# Substitutions in a minibinder against a Fido domain protein

The target was the Fido domain-containing protein from Atopobium minutum.

Target sequence: MDIFTKRLVFDQEELDAVVESVLQLHDEVLASTDFLTYNAHRENEEDAVSSAAYSVFCVPCFDKRYATAINQIASFCVRLAKDHAFADGNKRTASMVPPAMIAYYSNGKCTLCINDDELYECIEGAATGQIDELAFAEILLSKIKMQ

Starting binder sequence: MSEGSKEEKKRRQGRRVRKQREADLAAEELEEEFPGVSLEEAYNRFMAVAEADLNEADTDEEAERIAERAIAEVKRQLQ

In silico complex, binder last:
């Protein structure tokens, strides 16, 4: 689909798949992080991730914050970073979402080409309000390369 | 959490997603046909007619029928 001009529209199965994918990404983050030596899982992590997904992907079409798939992906990423669905690894998990979703929903035609540390810093800035969500979406847009 | 409770939660989520999808599609159709009507106004007019019925629709087909009738009613109002 055209991620630059169209928003994502999901049925229930697609929303469930997004939520499950984020939970799997978080498990990968925990497995790869040396300093996460205590239980970093919380009760109702799935419900919290689902709430973030619904807040972005199940909203009225006239909400200009969500006019394109890139805007939605940026906002979802910021919500994952700041809503504290997980006890630990929230920002690292969130940083894995934009590259994965951009590649997937563009049918492999688009790649997010941004340094990992730069992406992490942008997400941290967006989560703390230093970077506007729309400004974060513009940064993502500027780093997309088409095949 | 019991299987029955998990399945009831999925049904409510399904209704919410279906409702939102039909409202978005309806609003886009109405704005295209009636350019003087904003997307937000079209959405709100559709939901005023359809929301209660959509809250109880358990299948895509049921939601589509409800939306079709509601779109027709909103078009009549906008004439």

All structures and binding effects described here were predicted by computer, and none was measured.

## Design 1: A27L and Y43G

The starting binder was the first baseline. Its A27, in helix 1, grazed target C61, while its Y43, in helix 2, rested on target loop residues P60 and F62. When A27L and Y43G were modeled, the complex was greatly destabilized. No reliable binding arrangement emerged. Glycine probably left the loop's nonpolar surface uncovered, although crowding by leucine could also have contributed.

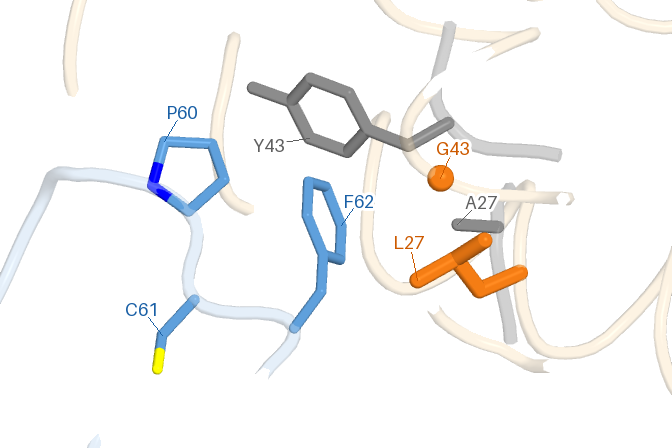
Y43G and A27L are shown with old side chains in gray, new ones in orange, and target P60, C61 and F62 in blue. Each close-up shows one of several predicted models, with close polar atoms joined by dashes; a bond that most other predictions lack is treated as absent in the text.

## Design 2: G14Y and V17M

In helix 1, the backbone of binder G14 hydrogen-bonded to target Q12, and binder V17 nestled among target D11, Q12, L15 and Y54. G14Y and V17M rendered the binder less sticky in the prediction. The tyrosine lay against target Q12, and the methionine met target L15, Y54 and C58. Binder K9 lost its salt bridge to target D47, and binder R16 left target Y54, suggesting that the added bulk shifted the helix.

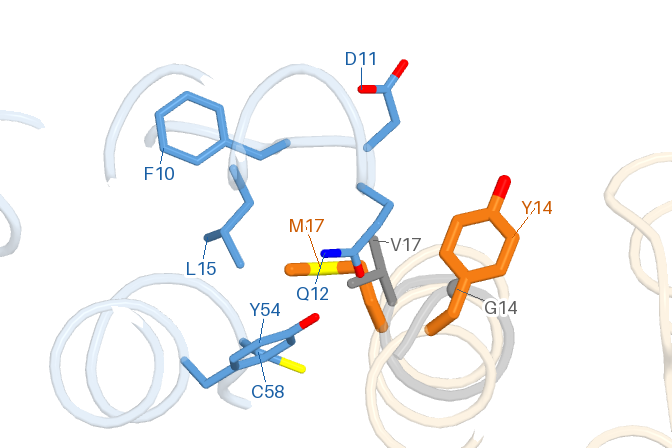
V17M and G14Y appear with target D11, Q12, L15, Y54 and C58.

## Design 3: R21V and L39K

Binder R21, in helix 1, brushed target V9, F10 and D11, while binder L39, in helix 2, covered target C61 and F62. Under R21V and L39K, the predicted interface became weaker. The valine touched target D11, but the lysine held only target C61. Replacing nonpolar contact to target F62 with a charge may have been the cost.

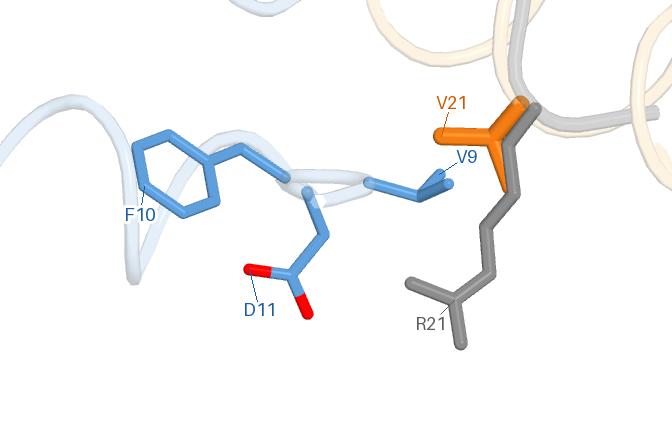
R21V is shown beside target V9, F10 and D11.

## Design 4: R16W and V17E

Binder R16 lay along target Y54 and C58, next to binder V17 in its niche. For R16W and V17E, predicted binding was much lower. The binder could not be placed with confidence. Burying glutamate near target L15 and Y54 would likely be costly, though tryptophan may have fitted poorly too.

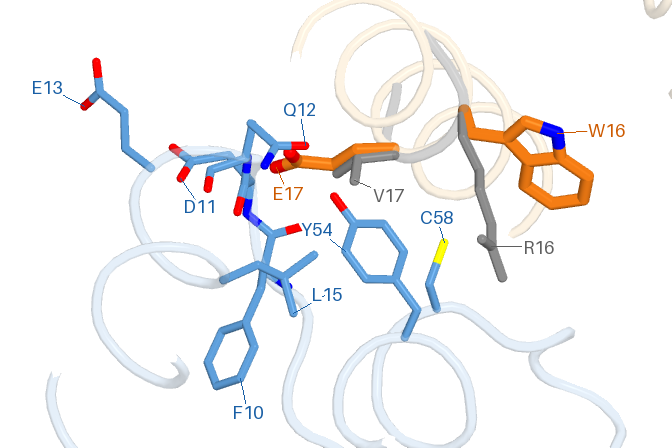
V17E and R16W are overlaid on the baseline pose near target D11, Q12, L15, Y54 and C58.

## Design 5: R16F and V17S

R16F and V17S replaced the same binder pair, both of which touched target Y54. The predicted verdict was a large loss. Again no dependable complex formed. Serine is uncharged, so the shared problem may have been losing valine's nonpolar surface or exchanging a flexible arginine for a rigid ring.

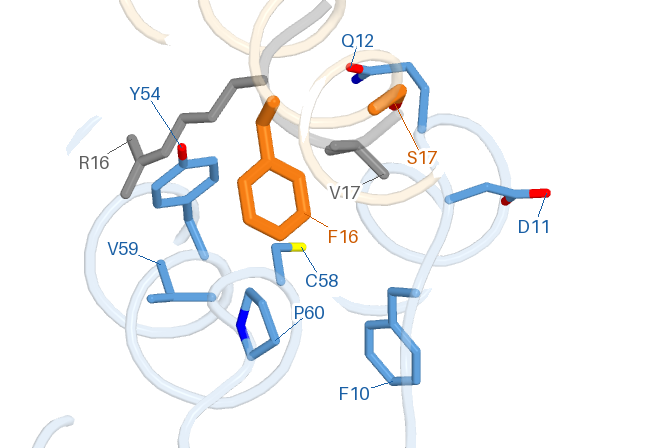
V17S and R16F appear with target D11, Q12, Y54 and C58.

## Design 6: Q20I and Y43K

Binder Q20, in helix 1, touched target C58 and V59 and hydrogen-bonded to the latter's backbone. Binder Y43 covered the same loop farther along. When Q20I and Y43K were modeled, the complex was severely destabilized. Its geometry was uncertain, but charged lysine was plausibly a poor replacement for a ring against target P60 and F62.

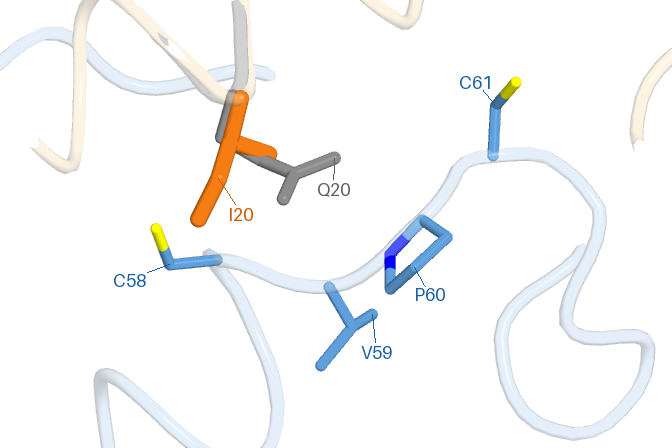
Q20I is overlaid on the baseline pose beside target C58, V59, P60 and C61.

## Design 7: Q13T and E40F

Binder Q13, in helix 1, leaned on target Y54, and binder E40, in helix 2, on target F62. Q13T and E40F made the binder far less sticky in the model. No trustworthy contacts remained to explain why. Threonine's shorter reach and lower helix preference offered one possibility.

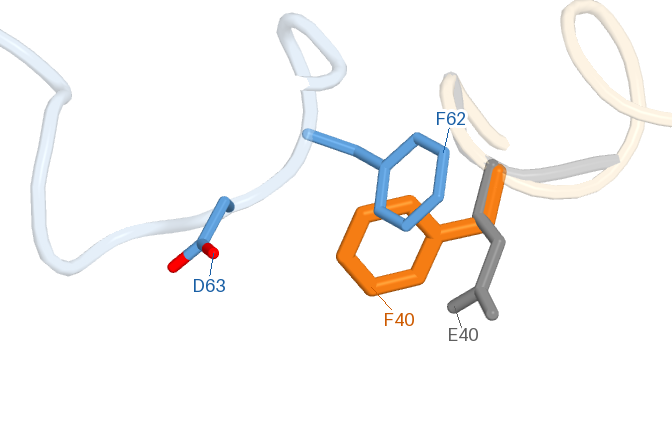
E40F is overlaid on the baseline pose near target F62 and D63.

## Design 8: Q13V and Y43L

Binder Q13 met target Y54, while binder Y43 met target P60 and F62. Under Q13V and Y43L, the predicted interface became much weaker. The binder found no convincing placement. Leucine may have lacked the flat face that suits proline and phenylalanine, or valine the reach of glutamine.

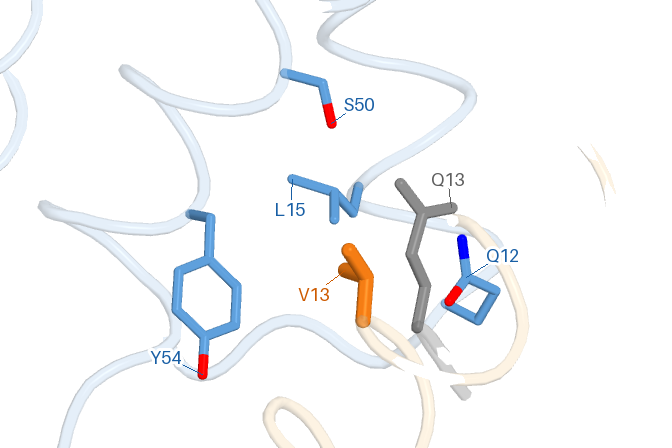
Q13V appears with target Q12, L15, S50 and Y54.

## Design 9: K9R and E40N

Binder K9, in helix 1, formed a salt bridge with target D47, and binder E40 touched target F62. For K9R and E40N, computed binding was far lower. The arrangement was too uncertain to interpret. Arginine preserved the charge, making asparagine, which is short and less comfortable in helices, a plausible but unproven cause.

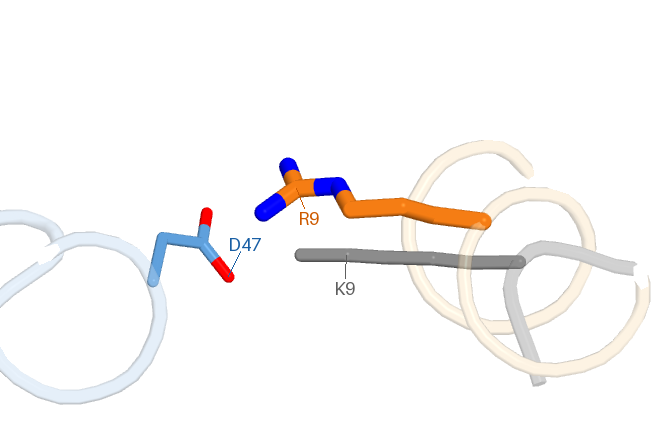
K9R is overlaid on the baseline pose beside target D47.

## Design 10: Q20G and A63L

Binder Q20 engaged target C58 and V59, whereas binder A63, in helix 3, had no lasting target contact. The predicted verdict on Q20G and A63L was a large loss. Glycine only skimmed target C58 and P60, binder Q13 left target Y54, and binder V17 left target Q12 and L15. A side chain at binder position 20 apparently helped seat the helix.

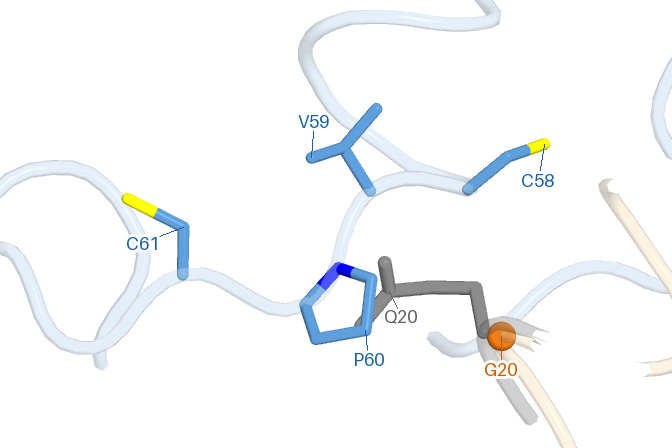
Q20G is shown with target C58, V59, P60 and C61.

## Design 11: L39K and Y43L

Binder L39 and Y43 together covered target P60, C61 and F62. When L39K and Y43L were modeled, the complex was strongly destabilized. No credible binding geometry appeared. Adding a charge while removing a ring probably spoiled the nonpolar face of helix 2.

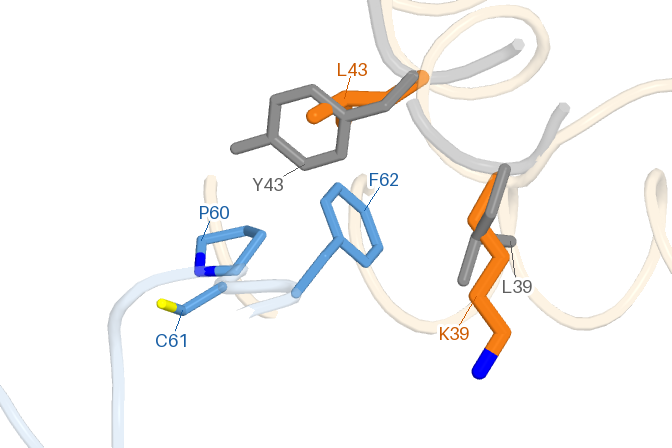
Y43L and L39K appear beside target P60, C61 and F62.

## Design 12: K10P and Y43F

Binder K10, in helix 1, formed a salt bridge with target D16, and binder Y43 sat on target P60 and F62. K10P and Y43F left the binder less sticky in the prediction. Phenylalanine preserved both ring contacts, but proline made no persistent contact. The missing salt bridge and proline's tendency to disrupt helices were the likelier causes.

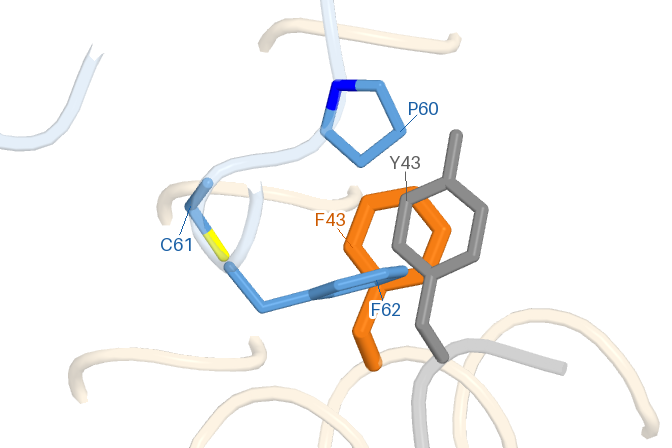
Y43F is shown with target P60, C61 and F62.

## Design 13: Q20M and E28L

Binder Q20 touched target C58 and V59, while binder E28, later in helix 1, had no regular partner. Under Q20M and E28L, the predicted interface became neither clearly stronger nor weaker, and the baseline stayed. Methionine retained the packing without the hydrogen bond to target V59, suggesting that filling this space mattered more than the bond.

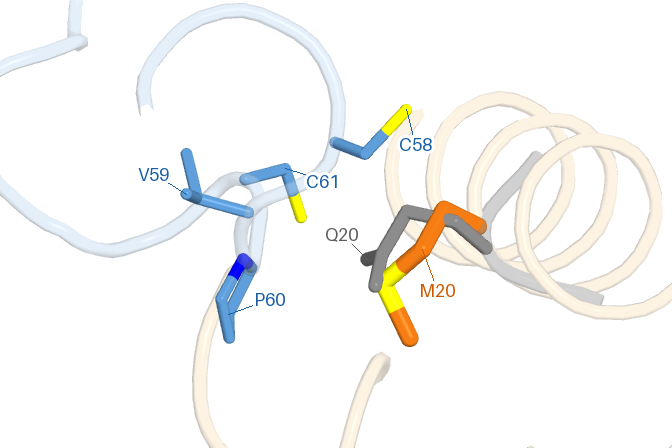
Q20M appears with target C58, V59, P60 and C61.

## Design 14: L39Y and E40S

Binder L39 contacted target C61 and F62, and binder E40 shared the latter. For L39Y and E40S, predicted binding was much lower. Both new residues touched target F62, and the tyrosine also met target P60 and hydrogen-bonded to target R7. However, binder Q13 left target Y54, and binder V17 left target L15. Accommodating the ring may have displaced helix 1.

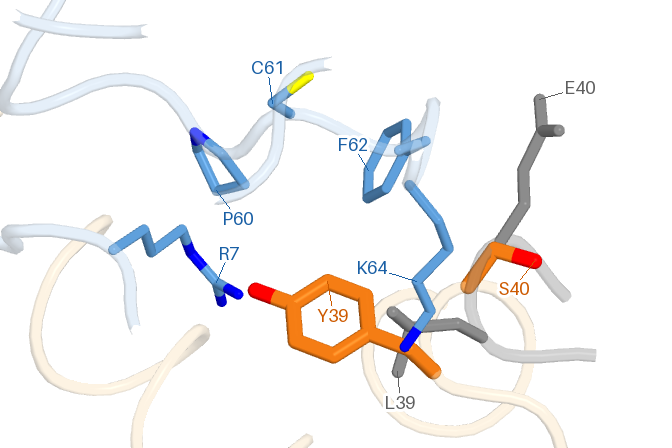
L39Y and E40S are shown with target R7, P60, C61 and F62.

## Design 15: Q20Y and N44Y

Binder Q20 lay against target C58 and V59, while binder N44, in helix 2, had no consistent target contact. The predicted verdict on Q20Y and N44Y was a large gain, and both entered the baseline.

Binder Y20 gave up the hydrogen bond to target V59 but spanned target C58, V59 and P60, and binder Y44 reached target F62. Binder R16 also gained a hydrogen bond to the backbone of target C58. Broader aromatic coverage of this nonpolar loop probably helped, although neither substitution was tested alone.

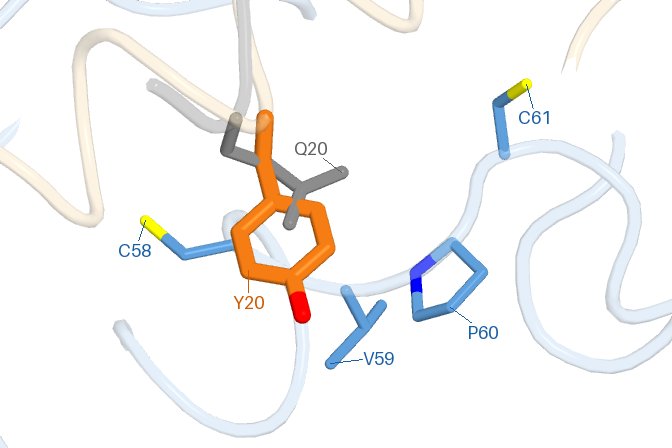
Q20Y is shown beside target C58, V59, P60 and C61.

## Design 16: Q13Y and R21V

In the new baseline, binder Q13 touched target Y54, and binder R21 lay against target V9 and D11. When Q13Y and R21V were modeled, the complex was greatly destabilized. The tyrosine still met target Y54, but the valine scarcely reached target V9, F10 and D11. Binder L25 left target V9, and binder E28 lost a salt bridge that this baseline made with target K6. Arginine's length may have helped hold that loop, though the tyrosine could have shared responsibility.

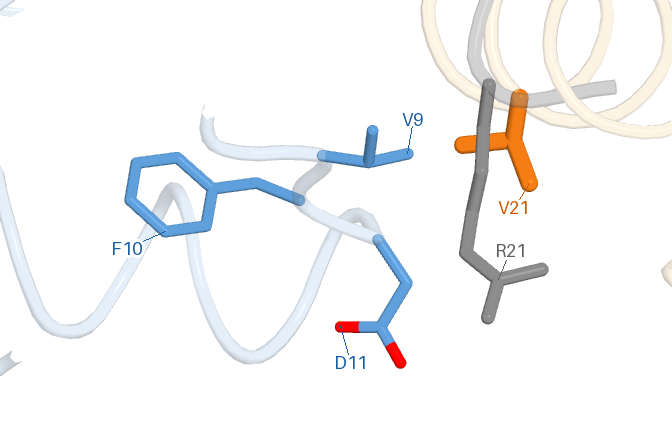
R21V appears with target V9, F10 and D11.

## Design 17: G14A and D24S

Binder G14 now only grazed target Q12. Binder D24, also in helix 1, touched target V9 and C61 and formed a salt bridge with target R7. G14A and D24S left the binder about as sticky in the model, and neither was kept. Alanine likewise grazed target Q12, while serine retained only target V9. New hydrogen bonds from binder Q13 to target Q12 and S50 may have offset the lost salt bridge.

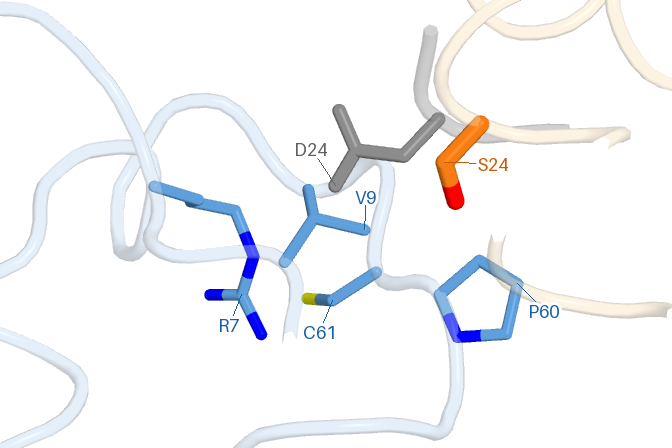
D24S is shown with target R7, V9, P60 and C61.

## Design 18: A23G and E32Q

In helix 1, binder A23 lightly brushed target C61, and binder E32 had no stable target contact. Under A23G and E32Q, the predicted interface became far weaker. No reliable placement emerged, which the sparse original contacts did not explain. Glycine may have loosened the helix itself.

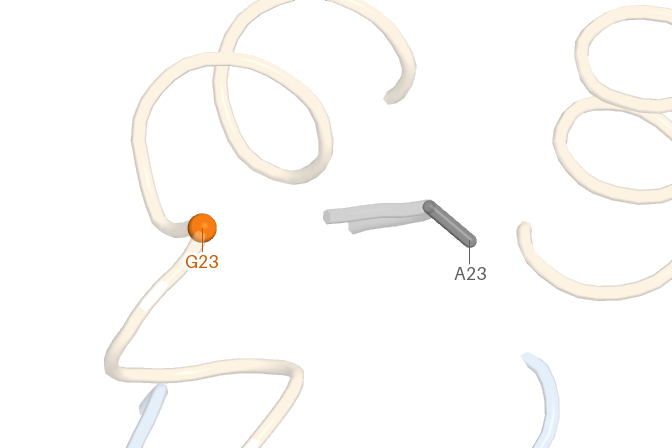
A23G is overlaid on the baseline pose, with no target residue near enough to draw.

## Design 19: E7R and K10R

Binder E7 and K10, early in helix 1, both lacked persistent target contacts in this baseline. For E7R and K10R, predicted binding was higher, and both were carried forward. Binder R10 formed a salt bridge with target D16, lay against target Q12 and hydrogen-bonded to it through its own backbone. Arginine's reach probably suited this site. Binder R7 found no regular partner, but its reversed charge may have helped near an acidic target surface.

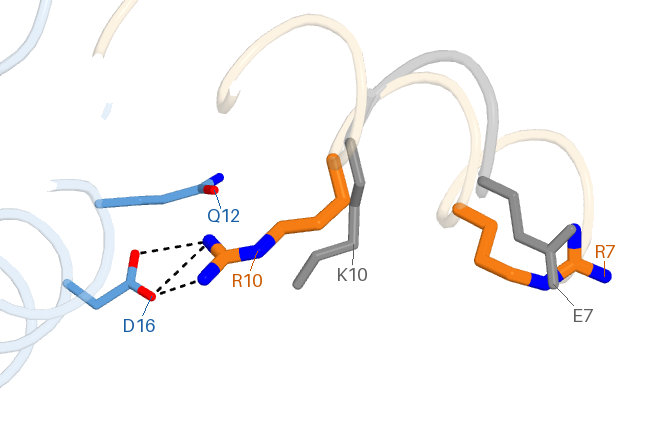
K10R and E7R appear with target Q12 and D16.

## The resulting binder: E7R, K10R, Q20Y and N44Y

Design 19 was the best overall, with a confidently modeled interface and far better predicted binding than the start.

Final binder sequence: MSEGSKREKRRRQGRRVRKYREADLAAEELEEEFPGVSLEEAYYRFMAVAEADLNEADTDEEAERIAERAIAEVKRQLQ

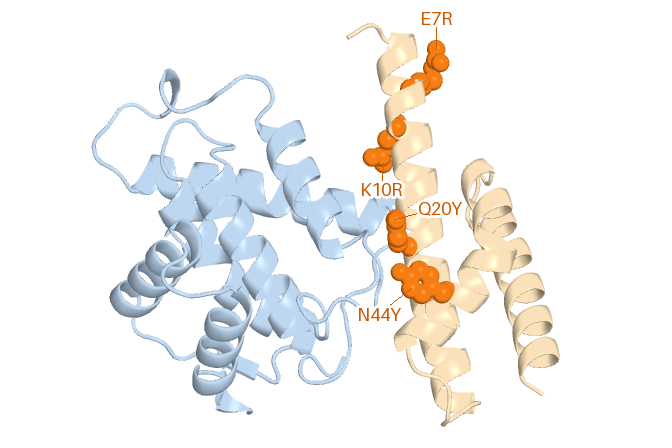
The whole final complex shows the target in pale blue, the binder in pale orange, and side chains changed from the start as orange spheres.

## What this target wants from a binder

The predictions favored broad coverage of the target loop from C58 to F62, using tyrosines at binder positions 20, 43 and 44 and leucine at 39. Every design without a ring at binder position 43 fared far worse, although each carried a second substitution.

Along binder helix 1, they favored compact, nonpolar V17, with Q13 and R16 against target Y54 and a long R21 near target V9. Positive side chains at binder positions 9 and 10 matched target D47 and D16. Acidic ones at 24 and 28 matched target R7 and K6, though binder D24 appeared replaceable.

The predictions disfavored designs with glycine at binder positions 20 or 23, proline at 10, polar residues at 17, added bulk at 14 and 17 together, or lysine or tyrosine at 39. All tested replacements of binder Q13, R16, R21 and E40 also accompanied predicted losses. Because substitutions came in pairs, these preferences remained inferences, firmest where several designs agreed.